# Reshaping a minibinder against an HNH endonuclease

The target was an HNH endonuclease, possibly a single domain of it: MTDALFEIPDSERVPAAPAEQLTRGQRRQRLVDARIAASTHPLGYLPLHPQAAHGRDGDGLRCGSCRWRVTIRHHDRTYPKCHYPDHLGRHPRDTACESSDVRAWWPACHDHEEDPT

The starting design was a minibinder of 72 residues: SEKAARNLFGAAERIGNRAFNEFALEALERGEDVDDEAIRRSGVNREDGDDLVWLLKQSPELREAFREYLAQ

Modelled complex:
């Protein structure tokens, strides 16, 4: 048994890979985390609601309770998107790309509205 | 709400794993958490699992709607 086995368990669990070696999903998660840490919505250009949740476990408003977060069907798959409208009723936050998917746990942006009762 | 229910059913459809969907509902009805490790062990898409669990936590009405959905 070599000292490498005693000294490598953390290295065999490989620390976070450099950015060029990360999968698309890992890069996306890092970007989401960085934006939240910078007090910005994970979509990247929206201010957070003053009562937005902090982290995955904190209390506060999240996109999952937002009236504008909708499930869109395209072919035989579904996608969670933000359909907050522009002044012409278009949905510019839904770019049809995976990068515009909106997760329920994400902190609410400043445009958050709960569903009407 | 109807939108919340559609979002919940969409997450379940994307997960595509009835056993996990039933497990999550039953655990949350008992007041138990379904954390990241439980989602990871199940092998379902992590982000869809996060969506499902968060939505199920929101209200008993959503959990009841999901029970009816799963009964189909």

The site on the target was rich in arginine. Arg56, Arg62 and Arg103 lay in loops, as did Ala104, Trp105 and the acidic Asp115. Strands contributed Arg69, Thr71 and the stretch from Thr78 to Pro80, while Gly64 and Ser65 sat in a helix. The starting binder met this surface mainly through its first and fourth helices.

All the structures and outcomes here were predicted by computer, and none was measured in a laboratory. Each variant was built on the best design so far and compared with it, and every replacement was in the binder.

## 1. Arg14→Met/Arg46→Ala

With Arg14→Met/Arg46→Ala, the modelled interface deteriorated. Arg14, in the first helix, had hydrogen-bonded to the target's Thr78 and rested against Thr78 and Pro80, despite the nearby positive charges of Arg69 and Arg103. Arg46, in the fourth helix, had been close to the target's Arg56. Removing like charges might have eased repulsion, but the variant could not be placed reliably on the target. Neither replacement could be blamed alone.

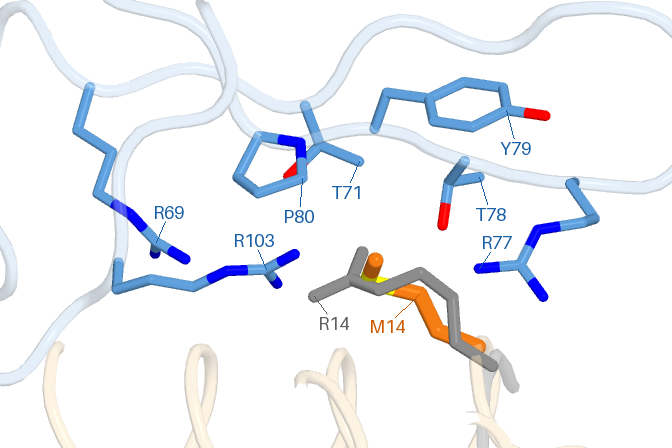
Arg14→Met, with the old side chain gray, the new one orange, and target residues including Arg69, Thr78 and Pro80 blue. The close-ups each come from a single predicted structure, whose polar contacts are dashed; only those that persist from model to model count as bonds in the text.

## 2. Ser1→Lys/Arg14→Asp

The pair Ser1→Lys/Arg14→Asp also made the modelled interface deteriorate. Ser1, at the tip of the chain, had formed a hydrogen bond with the target's Asp115. On paper both new charges were complementary, with lysine near Asp115 and aspartate near the target's arginines. Yet no dependable binding arrangement emerged, which suggested that matching charges was not enough.

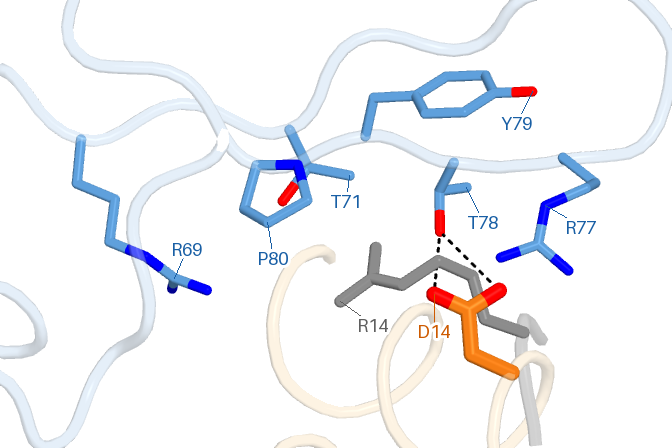
Arg14→Asp beside the target's Arg69, Thr71 and Arg77 through Pro80.

## 3. Glu47→Ser

Glu47→Ser improved the modelled interface greatly. This fourth-helix glutamate had formed salt bridges with the target's Arg28 and Arg103, whereas serine lay against its Asp101. The binder shifted, and the effects reached its first helix. Lys3 moved away from the target's Arg67, met Ser65 and formed a salt bridge with Asp115, which the binder's Ser1 released. Asn7 gained a hydrogen bond to the backbone of the target's Gly64.

A small, neutral side chain probably let the whole binder settle into a position worth more than the lost salt bridges. This variant became the best design so far, and Ser47 was carried forward.

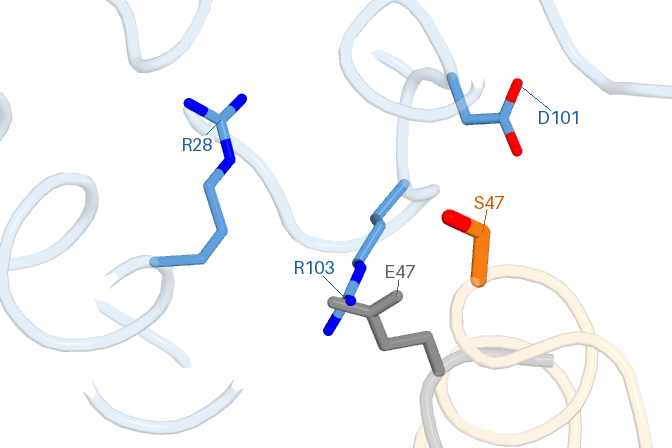
Glu47→Ser with the target's Arg28, Asp101 and Arg103.

## 4. Gly43→Val

After Gly43→Val, the modelled interface deteriorated sharply. Gly43 sat in a binder loop without any lasting contact with the target, and the variant's placement was uncertain, so contacts did not explain the result. Glycine can adopt backbone angles that branched valine resists, and the loop may have needed that freedom.

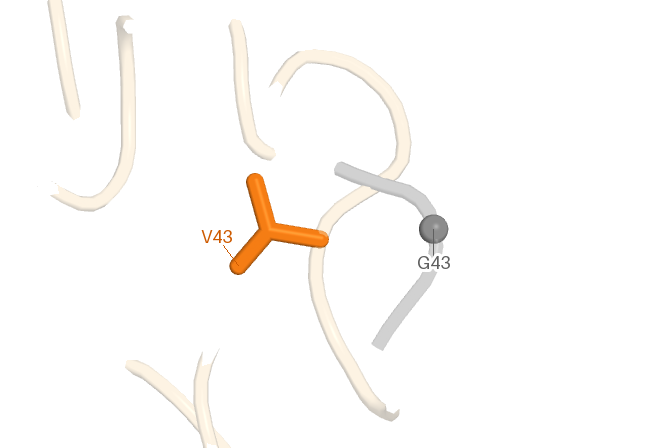
Gly43→Val, with no target residue near enough to be shown.

## 5. Arg46→Leu/Ser47→Glu

A large deterioration of the modelled interface followed Arg46→Leu/Ser47→Glu. Arg46 had only grazed the target, while leucine leaned on the target's Arg103 and hydrogen-bonded to it through its own backbone. The restored Glu47 exchanged serine's contact with Asp101 for salt bridges to the target's Arg69 and Arg103 and a hydrogen bond to the Ala104 backbone.

However, the binder moved, Lys3 lost the target's Ser65 and Asp115, and Arg14 lost its hydrogen bond to Thr71. Gains on the fourth helix seemed to come at the expense of the first, although the two replacements could not be separated.

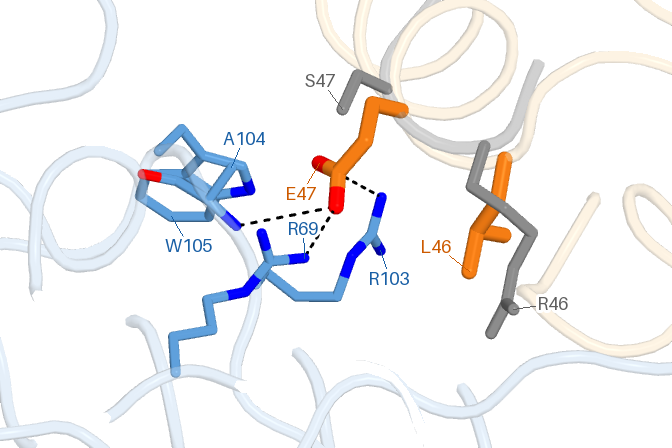
Arg46→Leu/Ser47→Glu near the target's Arg69, Arg103, Ala104 and Trp105, with the old binder superimposed on the new pose.

## 6. Arg14→Trp

Arg14→Trp caused the modelled interface to deteriorate severely. In the best design so far, Arg14 hydrogen-bonded to the target's Thr71 and lay along Thr78, Tyr79 and Pro80. With tryptophan, the prediction settled on no clear arrangement. A broad, rigid ring was presumably a poor substitute for a flexible chain with a polar tip.

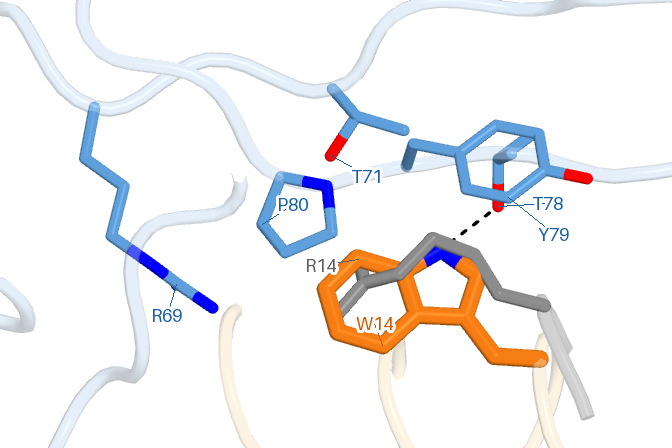
Arg14→Trp facing the target's Arg69, Thr71, Thr78, Tyr79 and Pro80.

## 7. Arg14→Lys

With Arg14→Lys, the modelled interface again deteriorated greatly. Lysine kept the positive charge but, of arginine's partners on the target, retained only Thr78. Elsewhere, Ser47 lost touch with the target's Asp101. The likely lesson was that arginine's reach and flat, hydrogen-bonding guanidinium group mattered more than its charge alone.

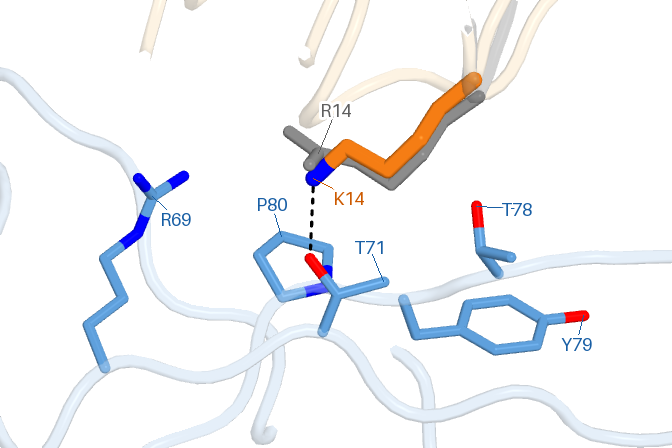
Arg14→Lys with the target's Arg69, Thr71 and Thr78 through Pro80.

## 8. Trp54→Ser

The replacement Trp54→Ser brought a steep deterioration of the modelled interface. From the fourth helix, Trp54 had nestled among the target's Arg56, Arg62, Ala104 and Trp105 and hydrogen-bonded to the Arg56 backbone. An indole suits such surroundings, offering a broad face to arginine and nonpolar neighbours as well as a hydrogen-bond donor. Serine was far too small to fill that space, and the variant had no reliable placement, as if an anchor had been removed.

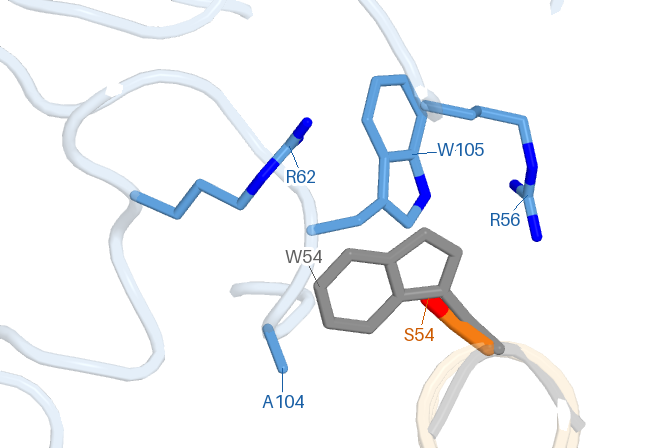
Trp54→Ser among the target's Arg56, Arg62, Ala104 and Trp105, with the variant superimposed on the earlier pose.

## 9. Phe66→Leu

Phe66→Leu, in the fifth helix, made the modelled interface deteriorate markedly. Neither side chain made a persistent contact with the target. Ser47 lost its contact with the target's Asp101, but that hardly explained so large an effect. Phenylalanine may have supported the binder's own fold in a way the smaller leucine could not.

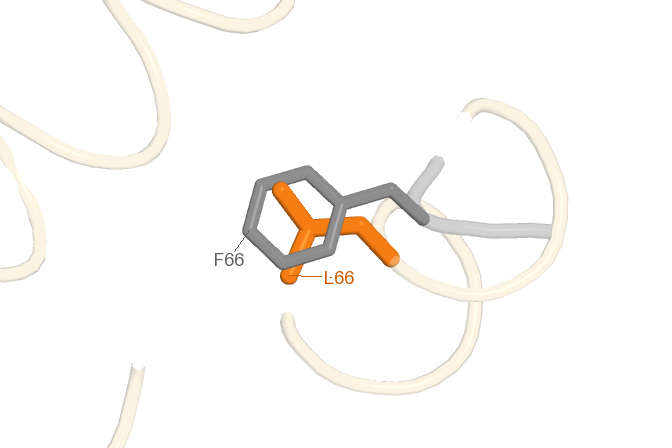
Phe66→Leu, with no target residue close enough to appear.

## 10. Arg14→Asn

Under Arg14→Asn, the modelled interface deteriorated heavily. Asparagine gave up arginine's contacts with the target's Thr71, Tyr79 and Pro80, instead touching Arg77 and hydrogen-bonding to the side chain and backbone of Thr78. The binder shifted, and Lys3 and Asn7 gained hydrogen bonds to the target's Arg69. Meanwhile, the binder's Lys3, Ser47 and Asp50 stopped resting against Asp115, Asp101 and Arg103, respectively. The short amide's new bonds apparently could not make up for arginine's span.

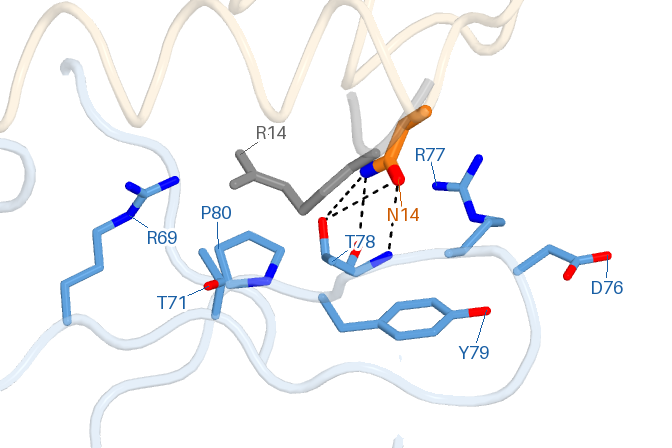
Arg14→Asn beside the target's Arg69, Thr71 and Asp76 through Pro80.

## 11. Ser47→Tyr/Trp54→Gln

Together, Ser47→Tyr/Trp54→Gln led to a major deterioration of the modelled interface. Tyrosine added bulk where serine had met the target's Asp101, and glutamine removed the ring that had lain against its Arg62 and Trp105. No trustworthy arrangement was predicted. Either replacement could have been responsible, though the earlier Trp54→Ser result made the missing indole a reasonable suspect.

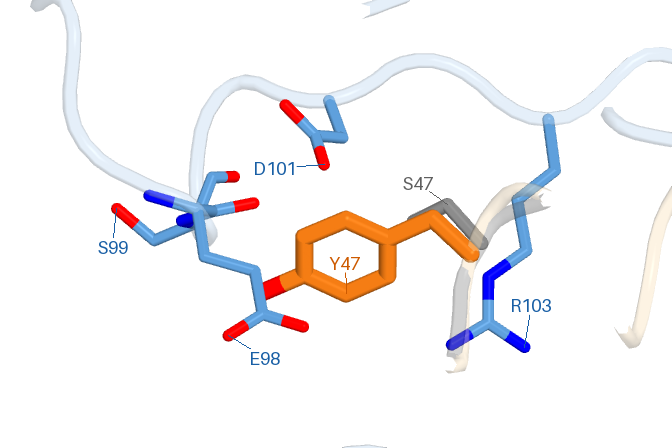
Ser47→Tyr near the target's Glu98, Ser99, Asp101 and Arg103, with the variant overlaid on the earlier pose.

## 12. Arg40→Ala/Ser47→Glu

With Arg40→Ala/Ser47→Glu, the modelled interface deteriorated by a wide margin. Position 40, in the third helix, had no stable target contact before or after. Glu47 recovered its salt bridge to the target's Arg28 and lay against Arg103, which also paired with the binder's Asp51. But the binder shifted, Lys3 lost the target's Ser65 and Asp115, and Asn7 lost its bond to Gly64. This largely undid the gains of Glu47→Ser and pointed to the glutamate, although a role for Ala40 could not be excluded.

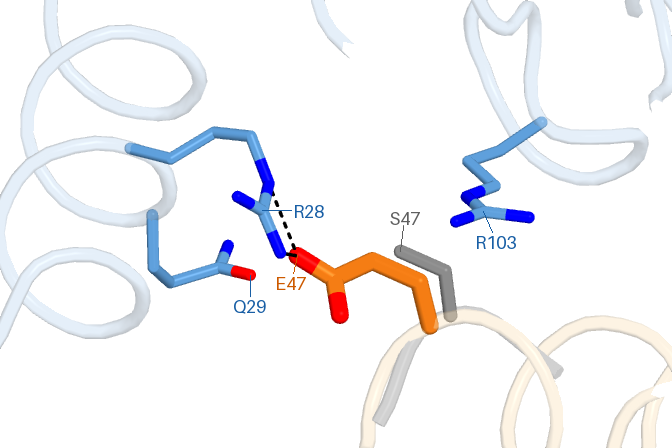
Ser47→Glu with the target's Arg28, Gln29 and Arg103, the old binder overlaid on the new pose.

## 13. Gly10→Ala/Asp51→Glu

With Gly10→Ala/Asp51→Glu, the modelled interface improved. Asp51, in the fourth helix, had formed a salt bridge with the target's Arg69, touched Ala104 and hydrogen-bonded to its backbone. Glutamate, one carbon longer, kept all this and also reached Arg103, adding packing and a salt bridge. Ala10 merely brushed the target's Thr71, where glycine had made no lasting contact, but may have steadied the first helix.

Lys3 and Asn7 gained hydrogen bonds to the target's Arg69. In exchange, the binder lost Lys3's contact with Ser65, Arg14's bond to Thr71 and Ser47's contact with Asp101, so those were evidently dispensable here. Neither replacement was tested alone, and both joined Ser47 in the best design so far.

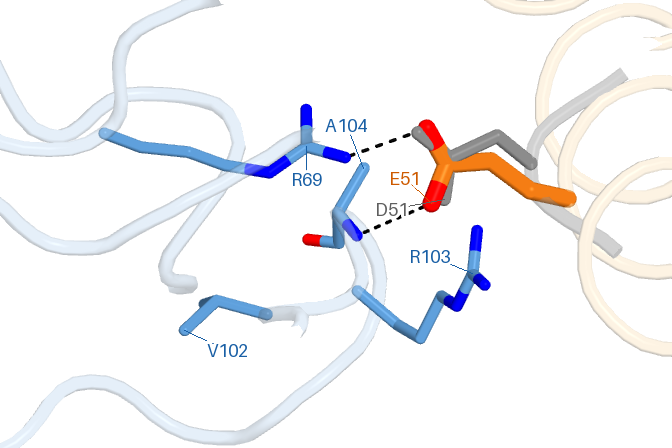
Asp51→Glu with the target's Arg69, Val102, Arg103 and Ala104.

## 14. Glu13→Ile/Trp54→Tyr

Glu13→Ile/Trp54→Tyr made the modelled interface deteriorate drastically. Glu13, in the first helix, had no consistent target partner by this stage, whereas Trp54 still engaged the target's Arg62, Ala104, Trp105 and Arg56 backbone. The variant could not be positioned with confidence. Tyrosine's smaller ring and differently placed donor may have failed to mimic the indole, but Ile13 could also have contributed.

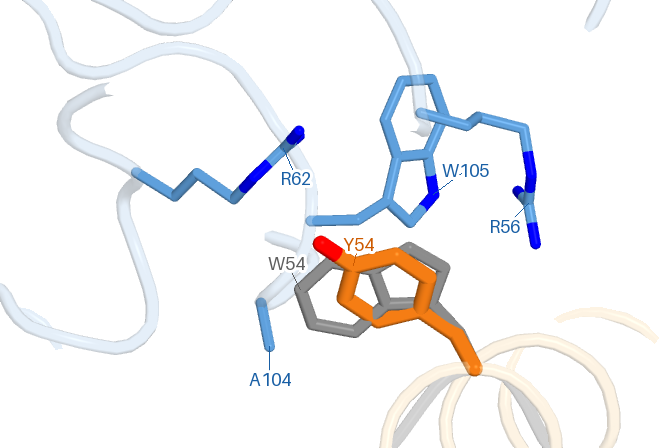
Trp54→Tyr among the target's Arg56, Arg62, Ala104 and Trp105, with the variant fitted onto the earlier pose.

## 15. Arg6→Tyr

Arg6→Tyr left the modelled interface essentially unchanged. Arg6, in the first helix, had formed a salt bridge with the target's Asp115, while tyrosine only skimmed its Thr71. That bridge seemed to contribute little, perhaps because the binder's Lys3 also contacted Asp115. The replacement was not kept.

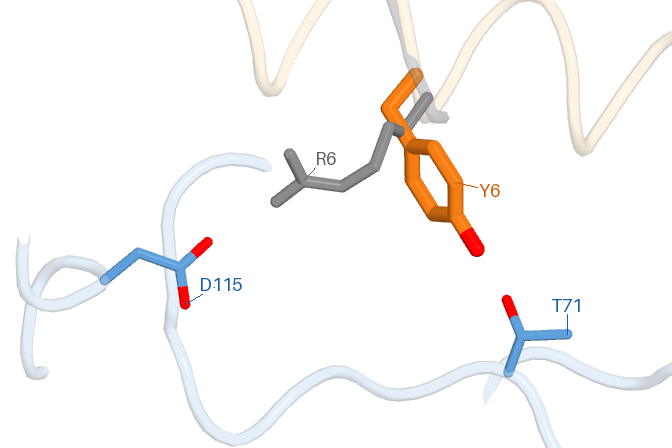
Arg6→Tyr with the target's Thr71 and Asp115.

## 16. Asp50→Thr

Following Asp50→Thr, the modelled interface deteriorated strongly. Asp50, in the fourth helix, had formed a salt bridge with the target's Arg56, and neutral threonine made only glancing contact with Gln29, Arg56 and Trp105. New contacts appeared, including binder Asp36 with target Arg56 and binder Asn45 with target Glu98. However, Trp54 came away from the target's Ala104, and Lys3 lost its bond to the Arg69 backbone. The original salt bridge had probably helped hold the fourth helix in register.

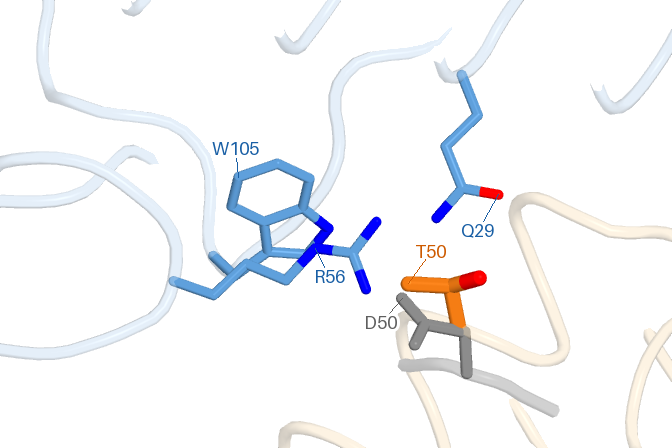
Asp50→Thr near the target's Gln29, Arg56 and Trp105.

## The resulting design and what the target wants

The best design overall was variant 13, which carried Gly10→Ala/Glu47→Ser/Asp51→Glu. Its interface was predicted with confidence and was greatly improved over the start.

Its sequence was: SEKAARNLFAAAERIGNRAFNEFALEALERGEDVDDEAIRRSGVNRSDGDELVWLLKQSPELREAFREYLAQ

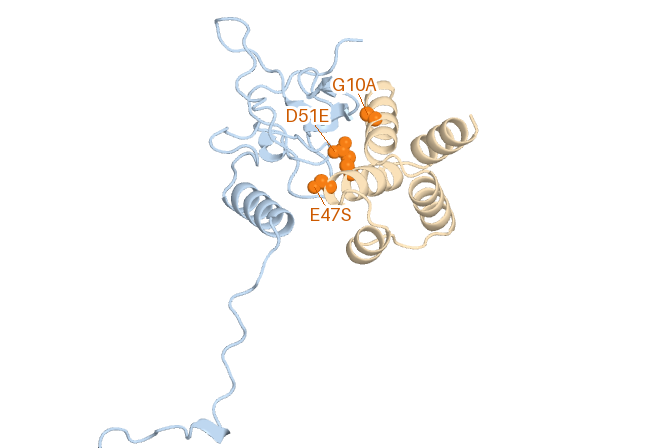
The whole final complex, with the target pale blue, the binder pale orange and the side chains that differ from the start as orange spheres.

The predictions favored a fourth helix that presented acids to the target's arginines: Asp48 to Arg103, Asp50 to Arg56, and Glu51 to both Arg69 and Arg103. Beside them they favored tryptophan at 54, lying against the target's Arg62, Ala104 and Trp105. More acid was not always better, since position 47 fared best as a small, neutral serine.

On the first helix, they favored arginine at 14, stretched along the target's Thr78 and Pro80 despite the like charges nearby. The binder's Lys3 and Asn7, never themselves replaced, supplied contacts around the target's Gly64 and Arg69. Alanine at 10 was supported only in company with Glu51, and position 6 tolerated tyrosine.

The predictions argued against replacing Arg14 or Trp54, even with similar residues, against trading Asp50 for neutral threonine, and against restoring glutamate at 47. They also favored keeping Gly43 and Phe66, which appeared to matter without any steady contact with the target.